# Side-chain swaps in a minibinder against a BolA family transcriptional regulator

The target is a BolA family transcriptional regulator.

Target sequence: MVIAIHELERIVKQSFPDADIKIHDLAGDDDHYHLKINSKCFLGKTKIEQHKMVYKALEGQSIHALQLETNT

Starting binder, the first reference: SIERDMQEFLDAMVRRGLSPENAEFIRAFIRRVARYARKGSISDRIVRMAARRALRTLRREGDLDAGFITFIRIVSAAA

Predicted complex (target, then binder):
């Protein structure tokens, strides 16, 4: 099962309400996304921890190919 | 193999103080990347290069984030 870009955006924004979010469908196949997220929730956290926070928020979704960038 | 190269990178991160919880996250990340490569979503050669350069960066700079970000950037540029 793949996830639509708008559903991905909704889930991320729900978990990180303060975030600036940019999502691109890299292949136009609803299976390969590039997510760029800037959020104050990442302050004081390593990049590994920031990525872990995002993947935890997406837990339970059928996301198979996510390229993730996190910044404060 | 992809798994071997990525495991070497993970082992180096653990030796430099990566927490057990974050090591588990990276192990799951490795499995996900290997699955992408088997499906042809990304080149095996690119993933192996990314792992090797990430390890080199980690060893040179001694910074877990620098190594991790190097891997991510190479993989993302290949997309």
């Amino acid at each position: 099962m793949v996830i639509a870009i708008h559903e991905l955006e909704r889930i991320v924004k729900q978990s990180f309400p303060d975030a600036d979010i940019k999502i691109h469908d890299l292949a136009g196949d609803d299976d390969h996304y590039h997510l760029k997220i800037n959020s104050k929730c990442f302050l004081g956290k390593t990049k590994i921890e920031q990525h872990k926070m995002v993947y935890k928020a997406l837990e339970g979704q059928s996301i198979h190919a996510l390229q993730l960038e996190t910044n404060t | 193999s992809i798994e071997r190269d990525m495991q070497e990178f993970l082992d180096a991160m653990v030796r430099r103080g990566l927490s057990p919880e974050n090591a588990e996250f990276i192990r799951a990340f490795i499995r996900r990347v290997a699955r992408y490569a088997r499906k042809g979503s990304i080149s095996d050669r690119i993933v192996r290069m990314a792992a090797r350069r990430a390890l080199r960066t980690l060893r040179r700079e001694g910074d877990l984030d620098a190594g991790f970000i190097t891997f991510i950037r190479i993989v993302s540029a290949a997309a």

Every structure and binding outcome here is a computed prediction, and none comes from an experiment.

## D65Y

The D65Y mutant is far less likely to bind than the reference, by the model. Asp65, in binder helix 4, rests against target Thr46 and Lys47 and hydrogen bonds to the Lys47 backbone. With tyrosine there, the binder cannot be placed reliably. A small carboxylate suits the exposed backbone amides at the start of a target helix, a role that a bulky ring probably cannot fill.

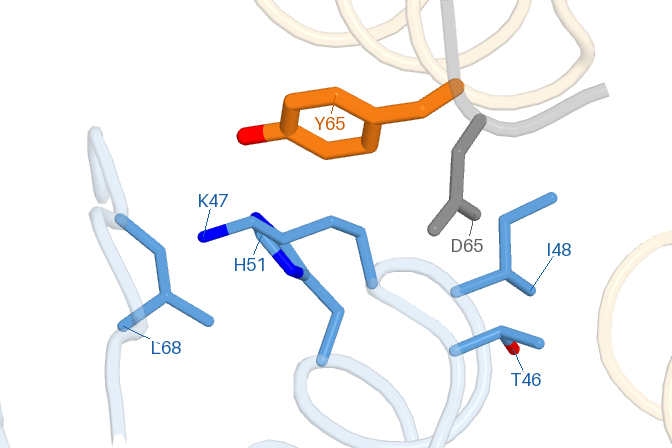
The D65Y swap, with the old side chain in gray, the new one in orange and target Thr46, Lys47, Ile48 and His51 in blue. Here and below, any dashes link polar atoms that lie close in one sampled model; the text follows the consensus of the predictions, so the two can differ.

## R32W

R32W leaves predicted binding about where it was. In binder helix 2, Arg32 lies against target Tyr55, whereas the tryptophan lies against target His64. Binder Ser76 also gains packing with target Gln67. The contacts gained may simply balance the one lost, and the reference stays.

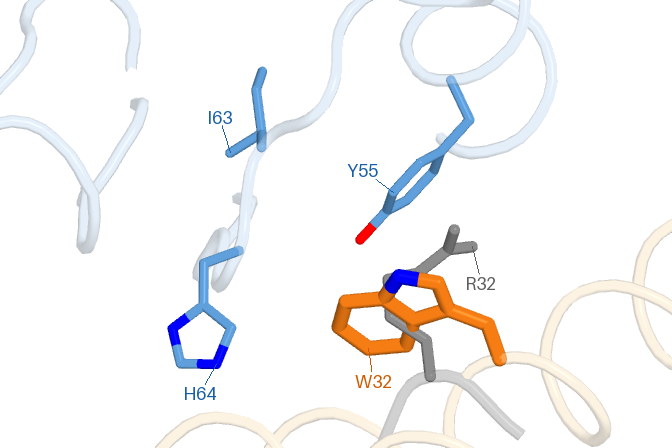
R32W beside target Tyr55, Ile63 and His64.

## E21D

By the score, E21D is level with the reference. Glu21 in binder helix 2 forms a salt bridge with target Lys52, which the shorter aspartate scarcely reaches. Meanwhile binder Tyr36 trades its contact with target Ala65 for a hydrogen bond to the backbone of target Ile63. The salt bridge seems dispensable in this setting, but the swap is not kept.

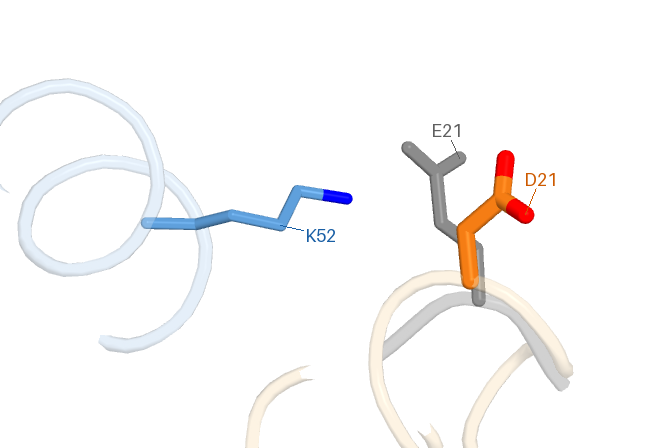
E21D and target Lys52.

## F25Y

The F25Y mutant is predicted to bind more weakly. Phe25, in binder helix 2, nestles among Ile48, His51, Lys52 and Tyr55 on one face of a target helix. Tyrosine keeps Lys52 and Tyr55 but loses Ile48 and His51. Its hydroxyl needs both room and a polar partner, and may push the ring out of its seat. Phe25 stays.

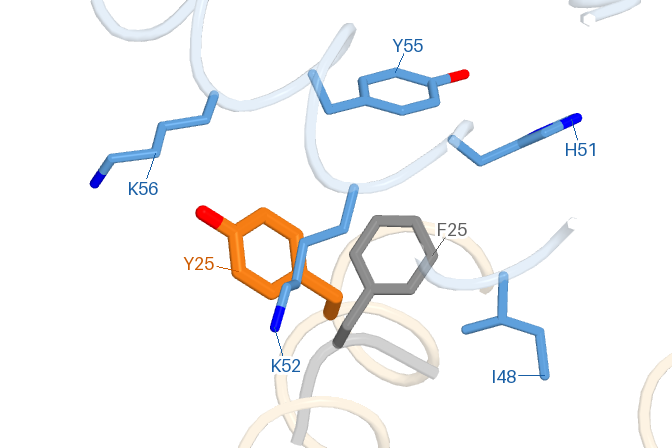
F25Y among target Ile48, His51, Lys52 and Tyr55.

## D65K and A79L

Together, D65K and A79L are far inferior by the score. In the reference, binder Asp65 engages target Thr46 and Lys47, while Ala79, at the binder's tail, only grazes target Leu26 and Gln67. The mutant has no dependable docking arrangement. A positive charge beside target Lys47 is a plausible cause, although the effects of the two swaps cannot be separated.

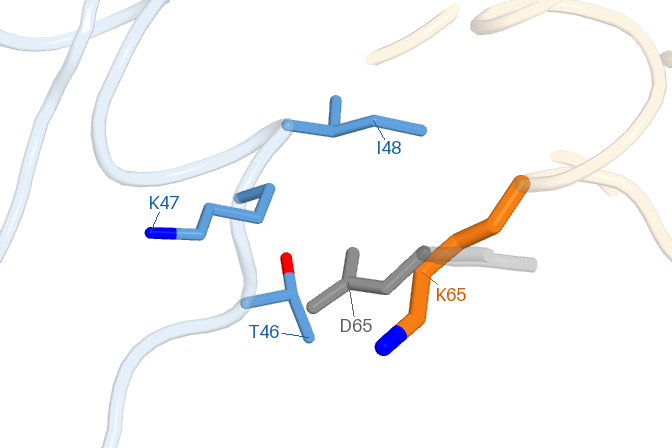
D65K near target Thr46, Lys47 and Ile48.

## D65I

With D65I, predicted binding is much weaker, and the model settles on no convincing complex. Isoleucine is closer to aspartate in size than tyrosine is, but its side chain cannot hydrogen bond to the backbone of target Lys47. This suggests that binder position 65 needs suitable polar chemistry as well as a fitting shape.

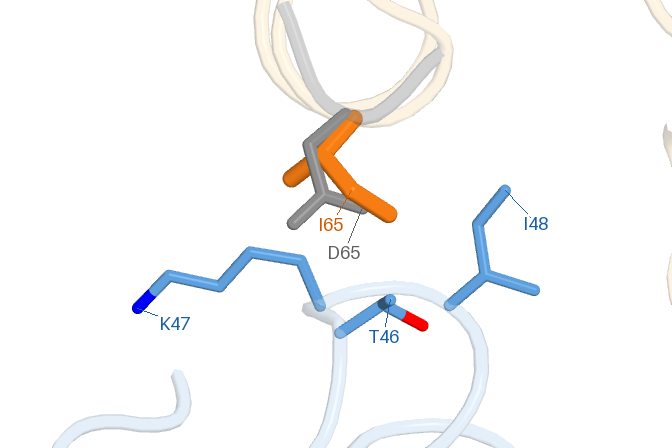
D65I, with the mutant laid onto the earlier design's pose, beside target Thr46, Lys47 and Ile48.

## Y36W

The Y36W mutant is about as likely to bind as the reference, by the model. Tyr36 in binder helix 2 touches target Ala65. Tryptophan spreads across target Ala65, Leu66 and Gln67 and hydrogen bonds to the backbone of target His64. The wider footprint brings no clear benefit, which the contacts do not explain, and the reference is unchanged.

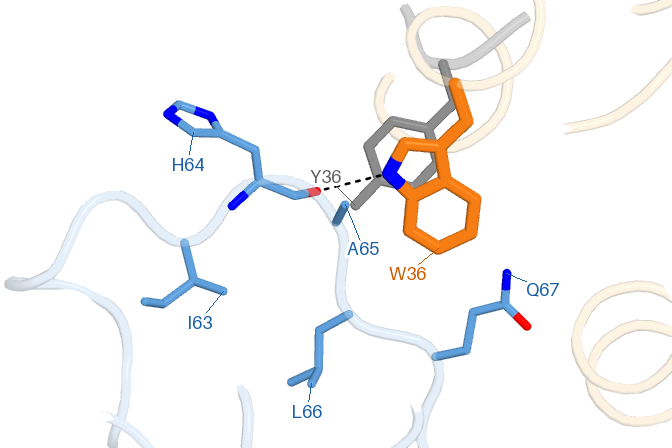
Y36W along target Ile63, His64, Ala65, Leu66 and Gln67.

## K39A

K39A makes little difference to the score. Lys39 in binder helix 2 only brushes target His64, and alanine has no lasting contact with the target. Trimming a flexible side chain at the rim apparently costs little. The starting design remains the reference.

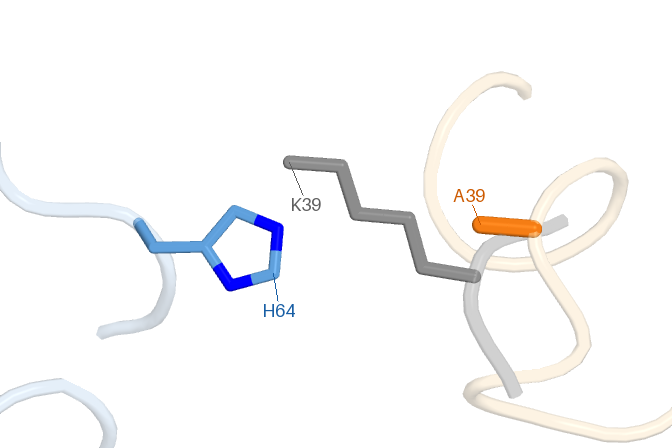
K39A and target His64.

## M13V

M13V is inferior by the score and is dropped. Met13, in binder helix 1, has only a glancing contact with target Ile48, yet the valine mutant's placement on the target is uncertain. So faint a contact hardly accounts for the result. Valine is shorter and less comfortable in a helix, so it may disturb the binder's own fold.

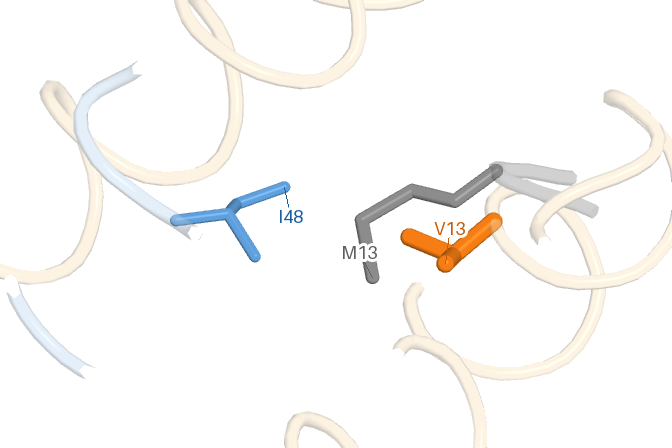
M13V with target Ile48.

## F68Y

The F68Y mutant is predicted to bind more tightly and becomes the reference. Phe68, in binder helix 4, sits against target Lys47, Ile48 and His51. Tyrosine gives up Lys47, keeps the other two and adds a hydrogen bond to His51. Elsewhere, binder Ser76 gains packing with target Gln67, and binder Arg32 leaves target Tyr55.

The same chemical change was unfavorable at binder position 25. The likely difference is that this hydroxyl finds a partner while the ring stays seated.

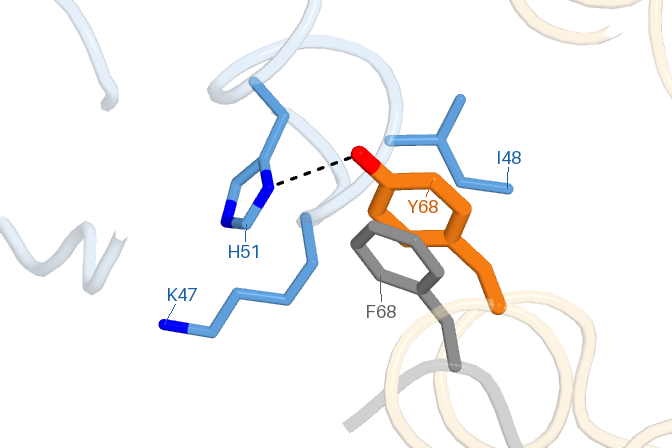
F68Y against target Lys47, Ile48 and His51.

## L64V and S76F

Pairing L64V with S76F makes binding less likely, by the model, than for the new reference. Both lie in binder helix 4. Position 64 skims target Ile48 as either leucine or valine. Ser76 hydrogen bonds to the backbone of target Leu66 and touches target Gln67. Phe76 loses that bond, instead contacting target Gln67 and Leu68, with a backbone hydrogen bond to Gln67. A small polar residue may suit this strand better, but valine could also be unsettling the helix. Neither swap is kept.

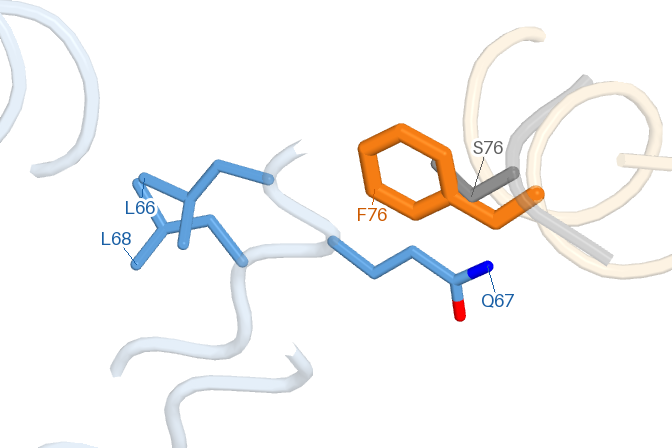
S76F, with the old binder laid onto the new pose, beside target Leu66, Gln67 and Leu68.

## L18S and Y68H

The mutant carrying L18S and Y68H is predicted to bind far more weakly. Leu18, in a binder loop, loses its faint touch on target Ile48. Binder His68 holds no stable target contact, so Tyr68's packing with target Ile48 and His51 disappears along with its hydrogen bond. That loss is the more visible explanation, though a serine at position 18 might also loosen the binder's fold.

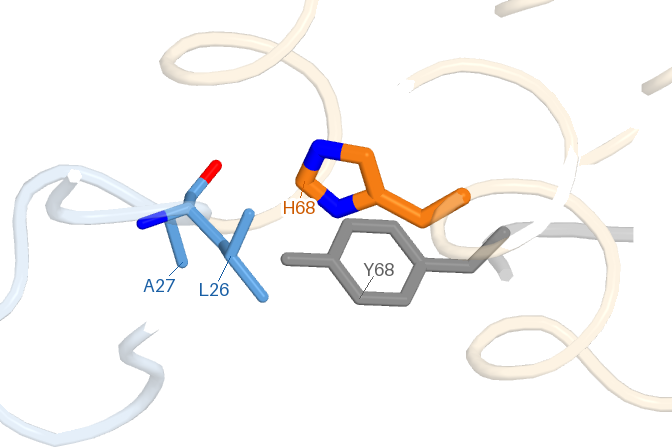
Y68H, with the old binder laid onto the new pose, shown with target Leu26 and Ala27.

## D65E

By the score, D65E is inferior to the reference. Binder Asp65 now hydrogen bonds to the backbones of target Lys47 and Ile48 while resting on Thr46 and Lys47. Glutamate retains all of this, adding a hydrogen bond to Thr46 and packing with Ile48, so the contacts do not explain the decline. Perhaps the longer side chain costs more to hold still. The setback is milder than with tyrosine or isoleucine, but aspartate stays.

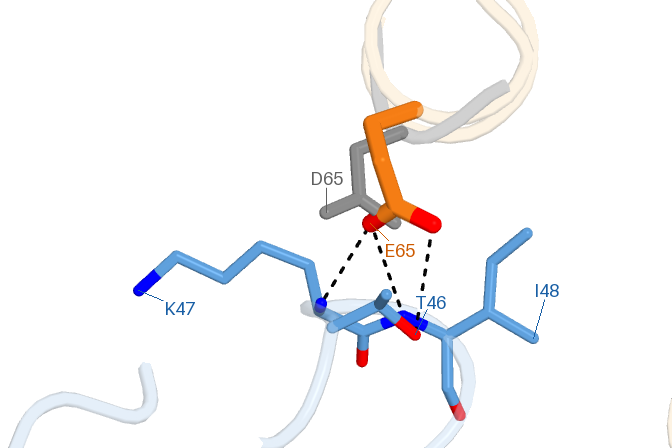
D65E at target Thr46, Lys47 and Ile48.

## Y36W and I69L

Combining Y36W and I69L gives a mutant that is superior by the score, and both swaps enter the reference. In binder helix 2, Trp36 lies against target His64 as Tyr36 did, but lacks the tyrosine's hydrogen bond to the backbone of target Ile63. In helix 4, Leu69 takes over Ile69's contact with target Lys47.

These contacts offer no clear reason for the gain. Y36W alone was neutral, and leucine generally favors helices more than isoleucine does, which hints at I69L. However, that comparison came before F68Y, so the credit stays with the pair.

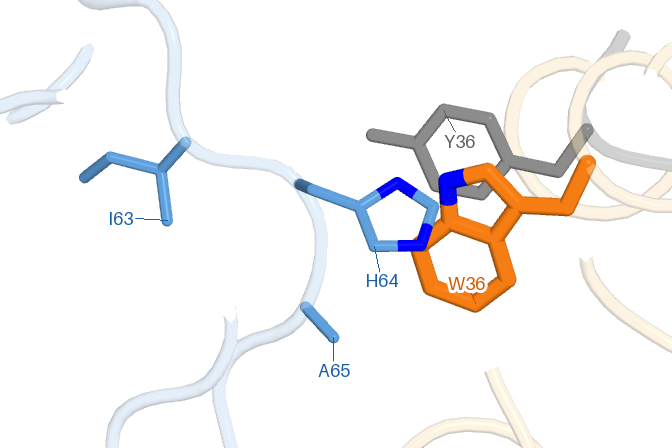
Y36W next to target Ile63, His64 and Ala65.

## L69F

L69F leaves the design much less likely to bind, by the model. Binder Leu69 leans on target Lys47, whereas phenylalanine finds no persistent contact with the target. An aliphatic side chain can fit along the hydrocarbon stem of a lysine, and the larger, rigid ring probably does not fit this space. Leu69 is retained.

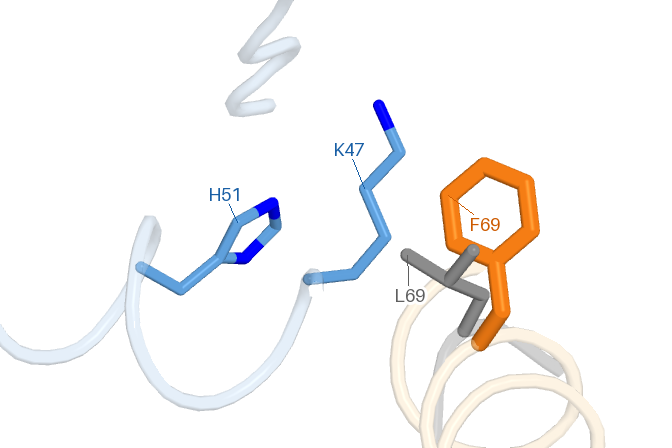
L69F with target Lys47 and His51.

## E21L and A79G

Much weaker binding is predicted for E21L with A79G, and both are set aside. Binder Glu21 lies along target Lys52 and forms a salt bridge with it, while leucine hardly meets it. At the binder's tail, Ala79 makes a backbone hydrogen bond to target His64, but glycine only grazes target His32 and His64. Since E21D lost the salt bridge without penalty, the cause may be the missing negative charge, a floppier tail, or both.

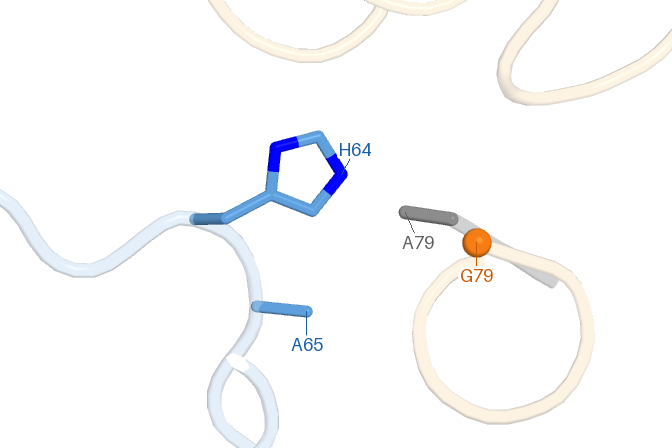
A79G near target His64 and Ala65.

## I72H

The I72H mutant is more likely to bind, by the model, and becomes the reference. Ile72 in binder helix 4 makes only marginal contact with target His51. Histidine settles against target His51 and Tyr55 and hydrogen bonds to Tyr55, while binder Trp36 gains contact with target Ala65. A flat, polar ring seems well matched to these two aromatic neighbors, offering both a packing surface and a hydrogen bond.

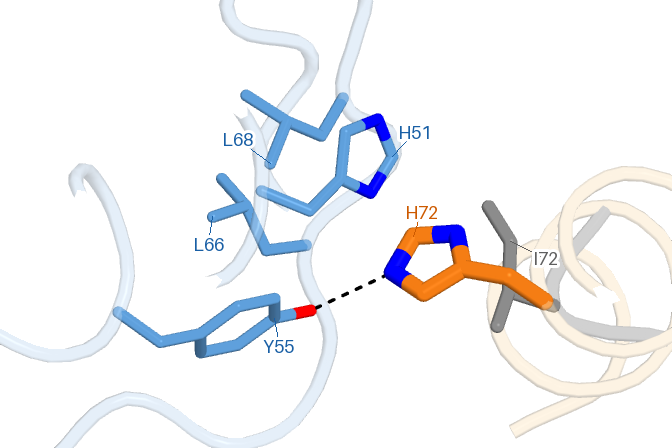
I72H with target His51, Tyr55, Leu66 and Leu68.

## The resulting design

The best design of the series carries Y36W, F68Y, I69L and I72H. It is far superior to the starting binder by the score, and its interface is predicted with confidence.

Final sequence: SIERDMQEFLDAMVRRGLSPENAEFIRAFIRRVARWARKGSISDRIVRMAARRALRTLRREGDLDAGYLTFHRIVSAAA

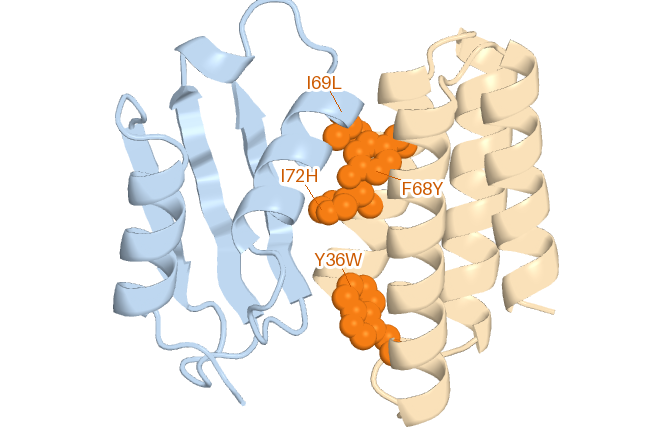
The whole final complex, with the target in pale blue, the binder in pale orange and the side chains that differ from the start as orange spheres.

## What this target wants from a binder

The predictions favor a binder whose helices 2 and 4 cover the target's helical face from Lys47 to Tyr55. At the start of that helix, they favor a short carboxylate, binder Asp65, bonded to the backbone of target Lys47 and Ile48. Along the face, they favor a nonpolar ring at binder position 25 and hydrogen-bonding rings at 68 and 72, with tyrosine meeting target His51 and histidine meeting target Tyr55. Binder position 69 suits an aliphatic residue such as leucine. Binder Asn22, Ile26 and Phe29 also contact this face, although no mutant tests them.

A second patch lies along target Ile63 to Gln67, met by binder Arg32, Trp36, Ser76 and Ala79, largely through hydrogen bonds involving backbone atoms. Positions 32 and 36 tolerate tryptophan, and nearby Lys39 appears expendable. Keeping Ser76 and Ala79, along with an acidic residue at binder position 21, looks prudent, though that evidence comes from paired swaps.

The predictions argue against replacing binder Asp65, even with glutamate, and against tyrosine at 25, phenylalanine at 69 or valine at 13. Extra contacts alone do not assure tighter predicted binding. Both single swaps that help place a ring against the target with a hydrogen-bond partner within reach.